# Point mutations in a minibinder against ribosomal protein eL18

The surface covered by the binder consisted of the target's N-terminal segment, the helix that follows it, and a neighbouring stretch of helix and loop. It was rich in lysine and arginine, with a small hydrophobic patch among the charges. The target was the large ribosomal subunit protein eL18 from Candidatus Bathyarchaeota, and the binder was a 64-residue minibinder that met it mainly through its second and third helices.

Target sequence: MKNPELVSTIRALEKASRGGAALWRALAEELKRPRRARAEVNLSRIDRHSKEGDVIAVPGKVLGSGALSHPLTIAAFSFSRTARQKIHQSDGKAITLRELLSSNVEPSRIKILK

Starting design: SLEEVVQDFARENADFIEENDADMIMIRFLDYAKELDKQGKITDDEVDQALKEMPKWLYDYENQ

Predicted starting complex, target first:
């Protein structure tokens, strides 16, 4: 079975980009890259580039190395089990990019990290 | 028709289809369909249907 969730996610982001927010197209373009070139971001990097309450979007996978010093909402294509656990332990939220699209978070509040 | 669009895509991208996996082929199709959409030659519903059917179509294409 190929990975239909990847293509479905890209399709949803591109449809959302028609509303004018460049964020969604930027996320879609990053996910279109070959697997070896897609983002894999550790929690330590997310922590260094974020502040409490930020909404972070990763166009790829979030890995569990490092720790978070403040609560965040992190959206990604996928999360390692360790990453998901540490995010919840820091009183944050781990959601998918599709869930972020369904949310009422204004695109201007979302920071892309790759 | 949708079948003609997919056949045209396959003809125009035959080398790419031979060299890449299904995910990359379907992503390439999305970019192809965006250009057709700009020309009014395909609808969102047709793109979504093609994506659903593309795995079977690629299998059939490779086994002809």
């Amino acid at each position: 079975m190929k990975n239909p969730e990847l293509v479905s996610t890209i399709r949803a982001l591109e449809k959302a980009s028609r509303g004018g927010a460049a964020l969604w197209r930027a996320l879609a373009e990053e996910l279109k890259r070959p697997r070896r070139a897609r983002a894999e971001v550790n929690l330590s990097r997310i922590d260094r580039h974020s502040k409490e309450g930020d909404v972070i979007a990763v166009p790829g996978k979030v890995l569990g190395s490092g720790a978070l010093s403040h609560p965040l909402t992190i959206a990604a294509f996928s999360f390692s089990r360790t990453a998901r656990q540490k995010i919840h332990q820091s009183d944050g939220k781990a959601i998918t990019l599709r869930e972020l699209l369904s949310s009422n978070v204004e695109p201007s509040r979302i920071k892309i990290l790759k | 028709s949708l079948e003609e669009v997919v056949q045209d895509f396959a003809r125009e991208n035959a080398d790419f289809i031979e060299e890449n996996d299904a995910d990359m082929i379907m992503i390439r199709f999305l970019d192809y369909a965006k250009e057709l959409d700009k020309q009014g030659k395909i609808t969102d519903d047709e793109v979504d249907q093609a994506l659903k059917e593309m795995p079977k179509w690629l299998y059939d294409y490779e086994n002809q």

All structures were computed, and every change in binding reflects a prediction of the variant's interface rather than a measurement. Each variant was made from, and compared with, the best design up to that point, called the working design.

## I27S

I27S pushed predicted binding sharply downward. In the starting design, Ile27 on the binder's second helix rested against target Ile10 and Lys32, whereas the serine variant could not be placed on the target with confidence. Serine is small and polar, so it presumably failed to cover the nonpolar surface formed by an isoleucine and the stem of a lysine. Ile27 was kept.

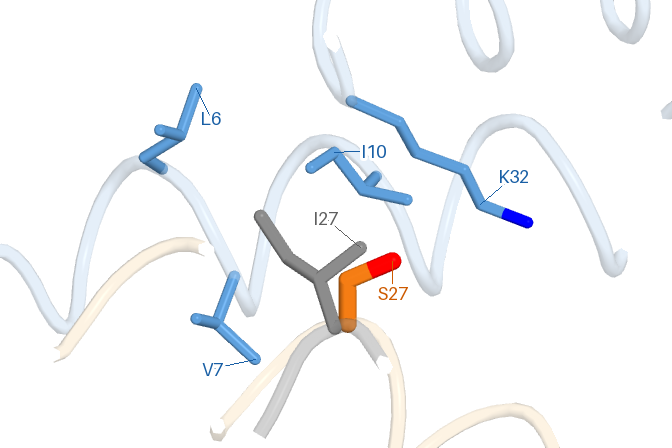
I27S, with the old side chain in gray, the new one in orange, and target Leu6, Val7, Ile10 and Lys32 in blue. Throughout, dashed lines are the polar contacts of just the one model drawn; the text follows the consensus of the predictions, so the two can differ.

## M26W

M26W left the binder with a looser predicted hold on the target. Binder Met26, also on the second helix, lay against target Val7. Tryptophan preserved that contact and reached target Met1 as well, but the wider reach brought no benefit. The rigid indole may have fitted this spot less comfortably than the flexible methionine, which stayed in the working design.

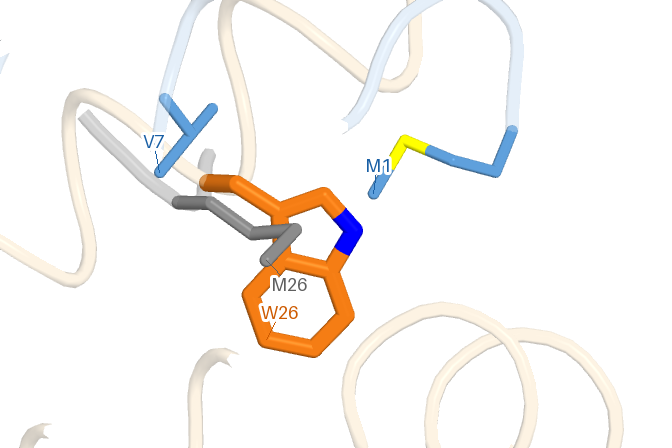
M26W beside target Met1 and Val7.

## D21P

In the prediction, D21P was essentially a non-event for binding. Binder Asp21 sat in a loop and only grazed target Lys2, and proline made no consistent contact with the target. There was apparently little interaction to lose here in the starting design. The mutation was not adopted.

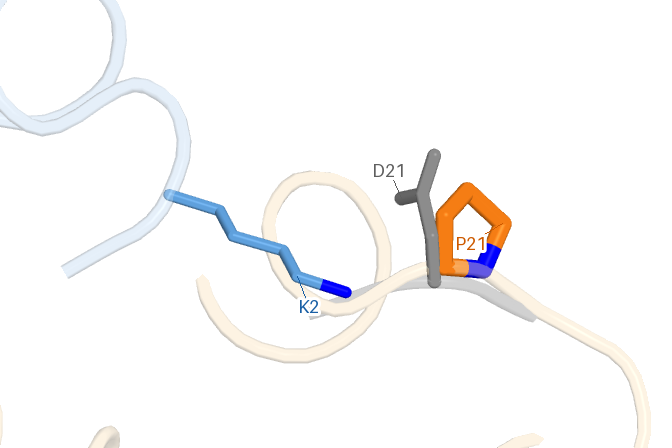
D21P near target Lys2.

## M24R

M24R left predicted binding to the target about unchanged. Met24, on the binder's second helix, brushed target Lys32 and Pro34, while arginine formed a hydrogen bond to the backbone of that lysine. The value of the bond may have been offset by the cost of bringing a positive charge to a basic surface. Met24 was retained.

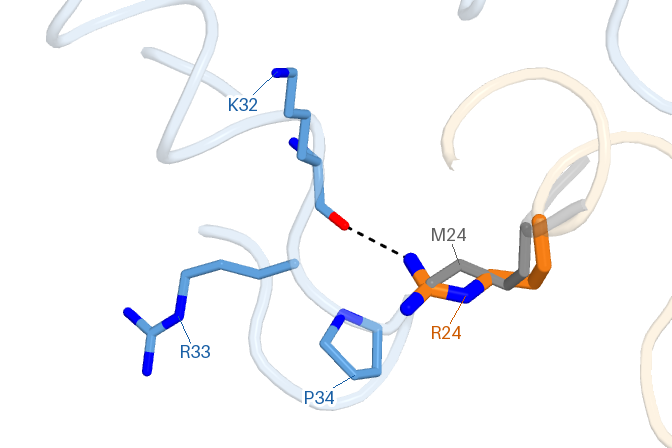
M24R beside target Lys32, Arg33 and Pro34.

## L51F

L51F drove modelled binding far downward. Leu51, on the binder's third helix, leaned on target Arg11, and with phenylalanine in its place no reliable binding arrangement emerged. The long side chain of arginine offers a surface for packing as well as a charge, and the larger, flat ring may not have fitted against it as leucine did. The mutation was discarded.

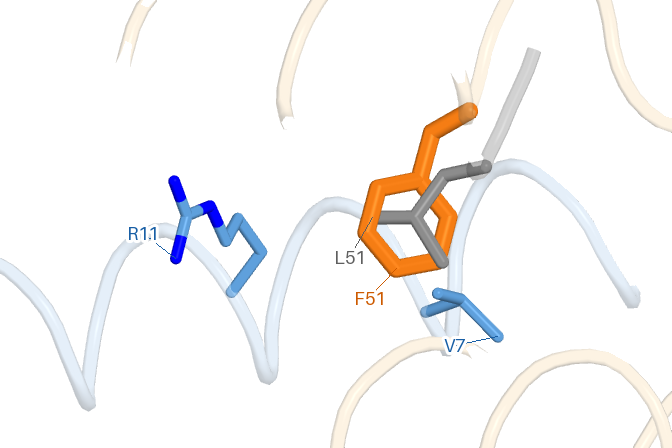
L51F with target Val7 and Arg11.

## D44E

With D44E, the binder was expected to bind the target less tightly. Asp44, on its third helix, formed salt bridges with target Arg11 and Arg18, along with a backbone hydrogen bond to Arg11. The glutamate variant had no dependable placement on the target. Because glutamate keeps the charge and adds a methylene group, the result suggested that the position of the carboxylate mattered. Asp44 stayed.

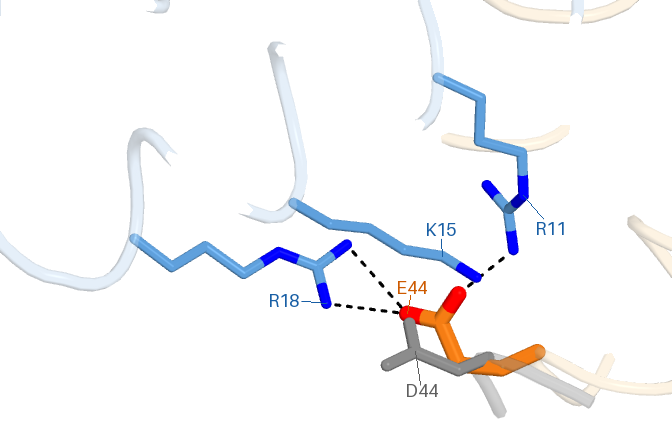
D44E with target Arg11, Lys15 and Arg18.

## Y59H

As computed, Y59H was a gain for binding. Neither tyrosine nor histidine at this position on the binder's third helix touched the target consistently. Elsewhere, binder Met26 gained a contact with target Met1. The effect may therefore have been indirect, although the contacts did not establish a cause. Y59H was carried into the working design.

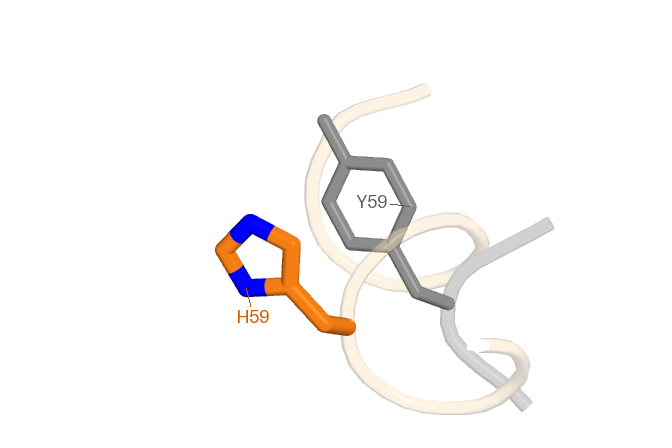
Y59H, with no target residue close enough to be drawn.

## D21P, repeated

D21P, now made on the design carrying Y59H, weakened predicted binding to the target. As before, the light touch between binder Asp21 and target Lys2 disappeared. This time, binder Asp23 also lost a hydrogen bond to the backbone of target Asn3 and gained a salt bridge with target Arg38, while binder Leu51 came against target Val7.

Proline restricts the backbone and may have shifted the nearby part of the second helix. The same mutation had been neutral in the starting design, so its effect appeared to depend on the rest of the sequence. Asp21 was kept.

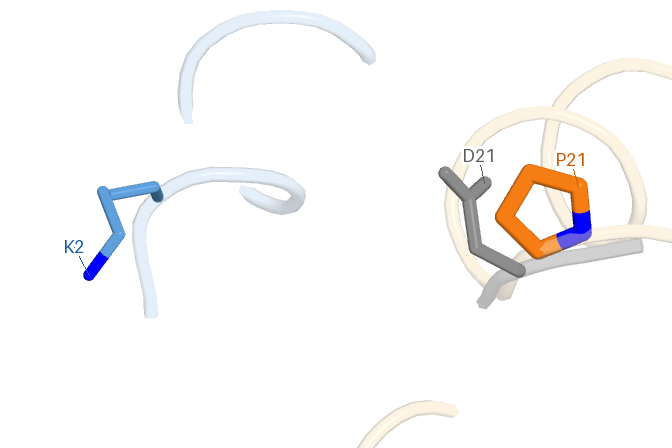
D21P shown with target Lys2.

## D48W

D48W sent predicted binding steeply downward. Asp48, on the binder's third helix, had formed salt bridges with target Arg11 and Lys15, and the tryptophan variant found no well-defined position on the target. The mutation removed a complementary charge and added a bulky ring at once, and either could have accounted for the loss. It was not carried forward.

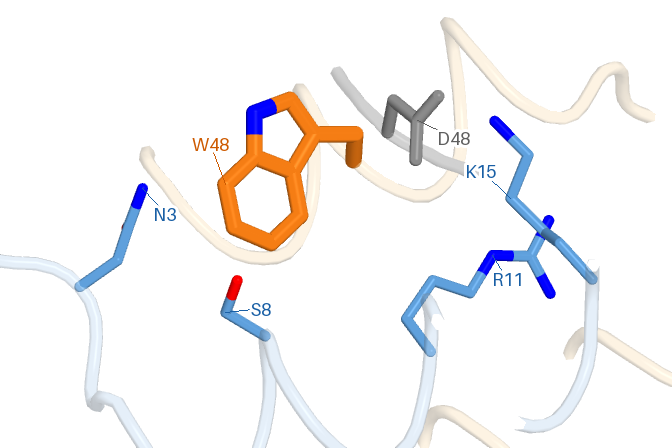
D48W among target Asn3, Ser8, Arg11 and Lys15.

## D23N

D23N left the binder holding the target less tightly in the prediction. In the working design, Asp23 on the second helix lay against target Lys2 and Asn3 and made a hydrogen bond to the backbone of the latter. Asparagine retained only the packing with Asn3. The two side chains are similar in size, so the loss probably traced to the carboxylate, which accepts hydrogen bonds more strongly than an amide and suits basic surroundings. Asp23 was retained.

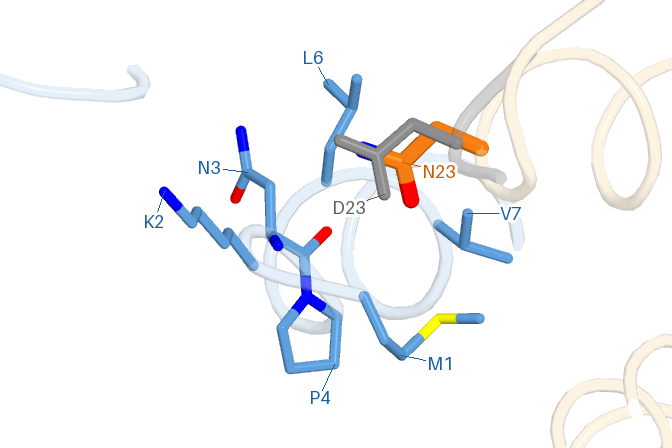
D23N beside target Met1, Lys2, Asn3, Pro4, Leu6 and Val7.

## E53V

On the computed evidence, E53V was a gain for binding. Position 53, on the binder's third helix, made no lasting contact with the target as either glutamate or valine. The differences appeared on the second helix, where Leu30 came against target Val7. Binder Asp23 also gained packing with target Leu6 and a salt bridge with target Arg38, while giving up its hydrogen bond to the backbone of target Asn3.

Better coverage of the target's hydrophobic patch was a plausible reason for the gain, though how valine brought it about was unclear. E53V joined Y59H in the working design.

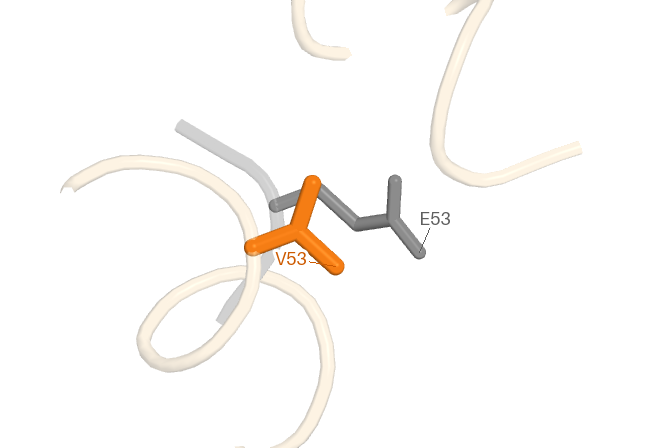
E53V, with no target residue near enough to appear.

## E62L

E62L weakened modelled binding to the target. Binder Glu62, near the end of the third helix, had no stable contact with the target, and neither did leucine. The only change in contacts was that binder Leu51 reached target Val7, which did not explain the loss. Glu62 stayed in place.

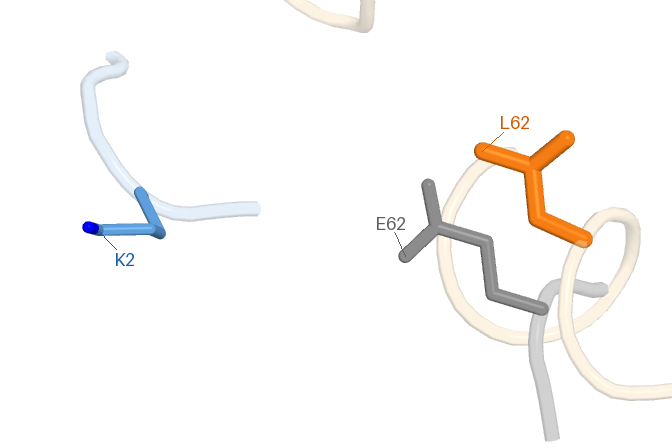
E62L with target Lys2.

## I27W

I27W pushed computed binding a long way down. Isoleucine at this second-helix position had fitted against target Ile10 and Lys32, but the tryptophan variant gave no trustworthy model of the complex. Together with I27S, this suggested a site with a narrow tolerance, where serine offered too little nonpolar surface and tryptophan too much bulk. Ile27 was again kept.

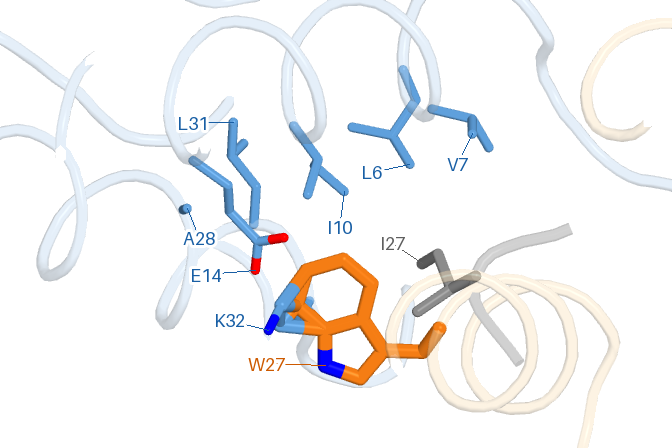
I27W surrounded by target residues including Val7, Ile10, Glu14, Leu31 and Lys32.

## E62F

With E62F, the binder was predicted to bind the target less tightly. Like the glutamate it replaced, phenylalanine made no persistent contact with the target, and binder Leu51 again picked up target Val7. The contacts offered no explanation. Both mutations at this position exchanged an acid for a hydrophobic residue, so Glu62 may have helped through solvation or long-range attraction to the basic target. It was retained.

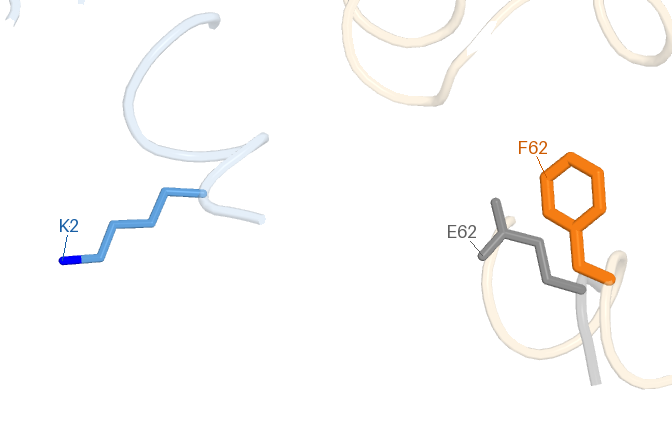
E62F with target Lys2.

## P55A

As modelled, P55A was a gain for binding. Pro55 lay within the binder's third helix and had no regular contact with the target, whereas alanine sat against target Pro4. The adjacent binder Lys56 gained a contact with target Met1, and binder Asp23 lost its salt bridge with target Arg38.

Proline lacks the amide hydrogen needed for helical hydrogen bonding, while alanine strongly favors a helix. A more regular third helix may thus have settled better against the target's N-terminal segment. P55A was added to the working design.

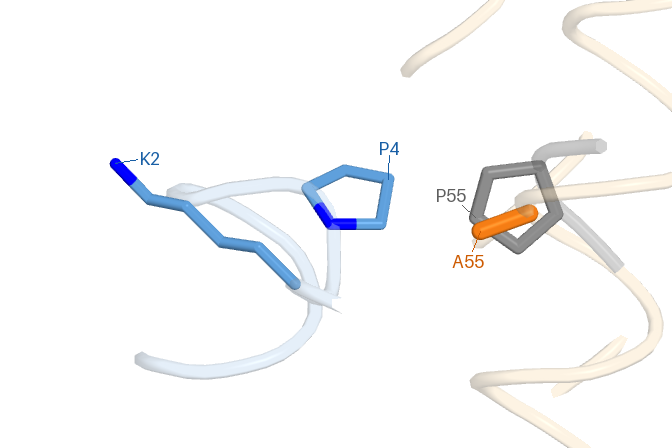
P55A near target Lys2 and Pro4.

## L51V

L51V greatly weakened predicted binding to the target. Leu51 on the binder's third helix had rested on target Arg11, and the valine variant could not be positioned with any certainty. Valine is shorter, branches close to the backbone and is less suited to a helix. Since the larger phenylalanine had also caused a large loss, the position appeared to depend on the particular reach and shape of leucine, which was kept.

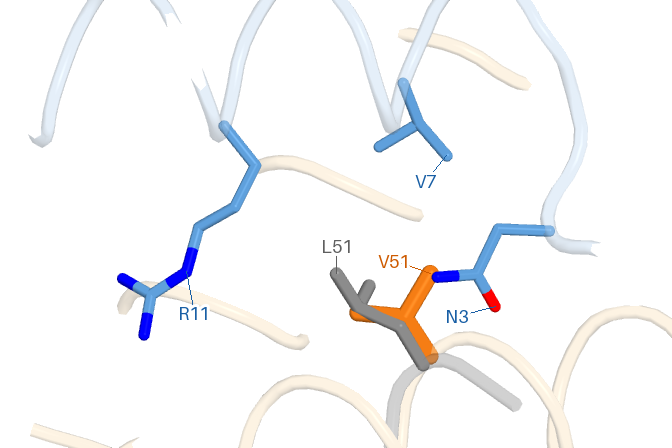
L51V laid onto the earlier design's pose, with target Asn3, Val7 and Arg11.

## Y59H+E53V+P55A

The best design overall carried Y59H+E53V+P55A. Its predicted binding was far better than that of the starting design, and its interface was modelled with confidence. All three mutations lay on the third helix, at positions that had not been in steady contact with the target before they were changed.

Final design: SLEEVVQDFARENADFIEENDADMIMIRFLDYAKELDKQGKITDDEVDQALKVMAKWLHDYENQ

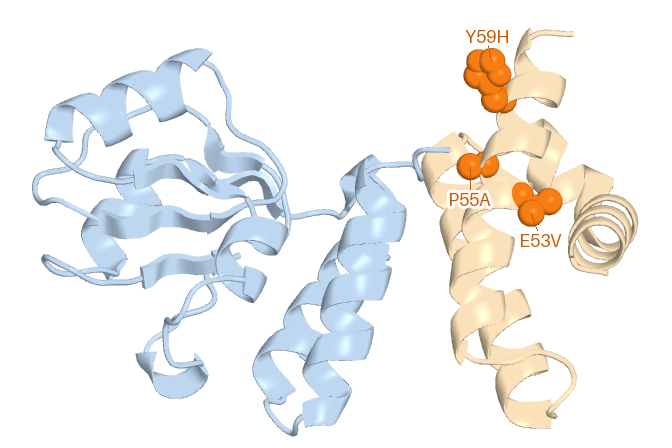
The final complex, with the target in pale blue, the binder in pale orange, and the side chains that differ from the start as orange spheres.

## What the target wants from a binder

The predictions favored medium-sized aliphatic side chains at the centre of the interface. Binder Ile27 covered target Ile10 and Lys32, and binder Leu51 lay on target Arg11, with neither tolerating the smaller or larger replacement tried. Binder Met26, against target Pro4 and Val7, was preferred to tryptophan. Binder Leu30 and Val47 extended this packing but were not varied.

Around that centre, the predictions favored short acidic side chains. Binder Asp44 and Asp48 paired with the basic ridge of target Arg11, Lys15 and Arg18, and even glutamate was a poorer choice at position 44. At binder position 23, aspartate was preferred to asparagine. Further salt bridges in the final model joined binder Asp21, Asp31 and Lys34 to target Arg35, Lys32 and Glu14, respectively, though positions 31 and 34 went untested.

The changes to avoid, as computed, were large aromatic residues at binder positions 26, 27, 48 and 51, smaller side chains at 27 and 51, and hydrophobic replacements for Glu62. Proline at loop position 21 was neutral at best. The favored design kept its central packing and charge pairs intact and changed the periphery, with alanine in place of the helical proline at 55, facing target Pro4, and with valine at 53 and histidine at 59, whose benefits appeared to be indirect.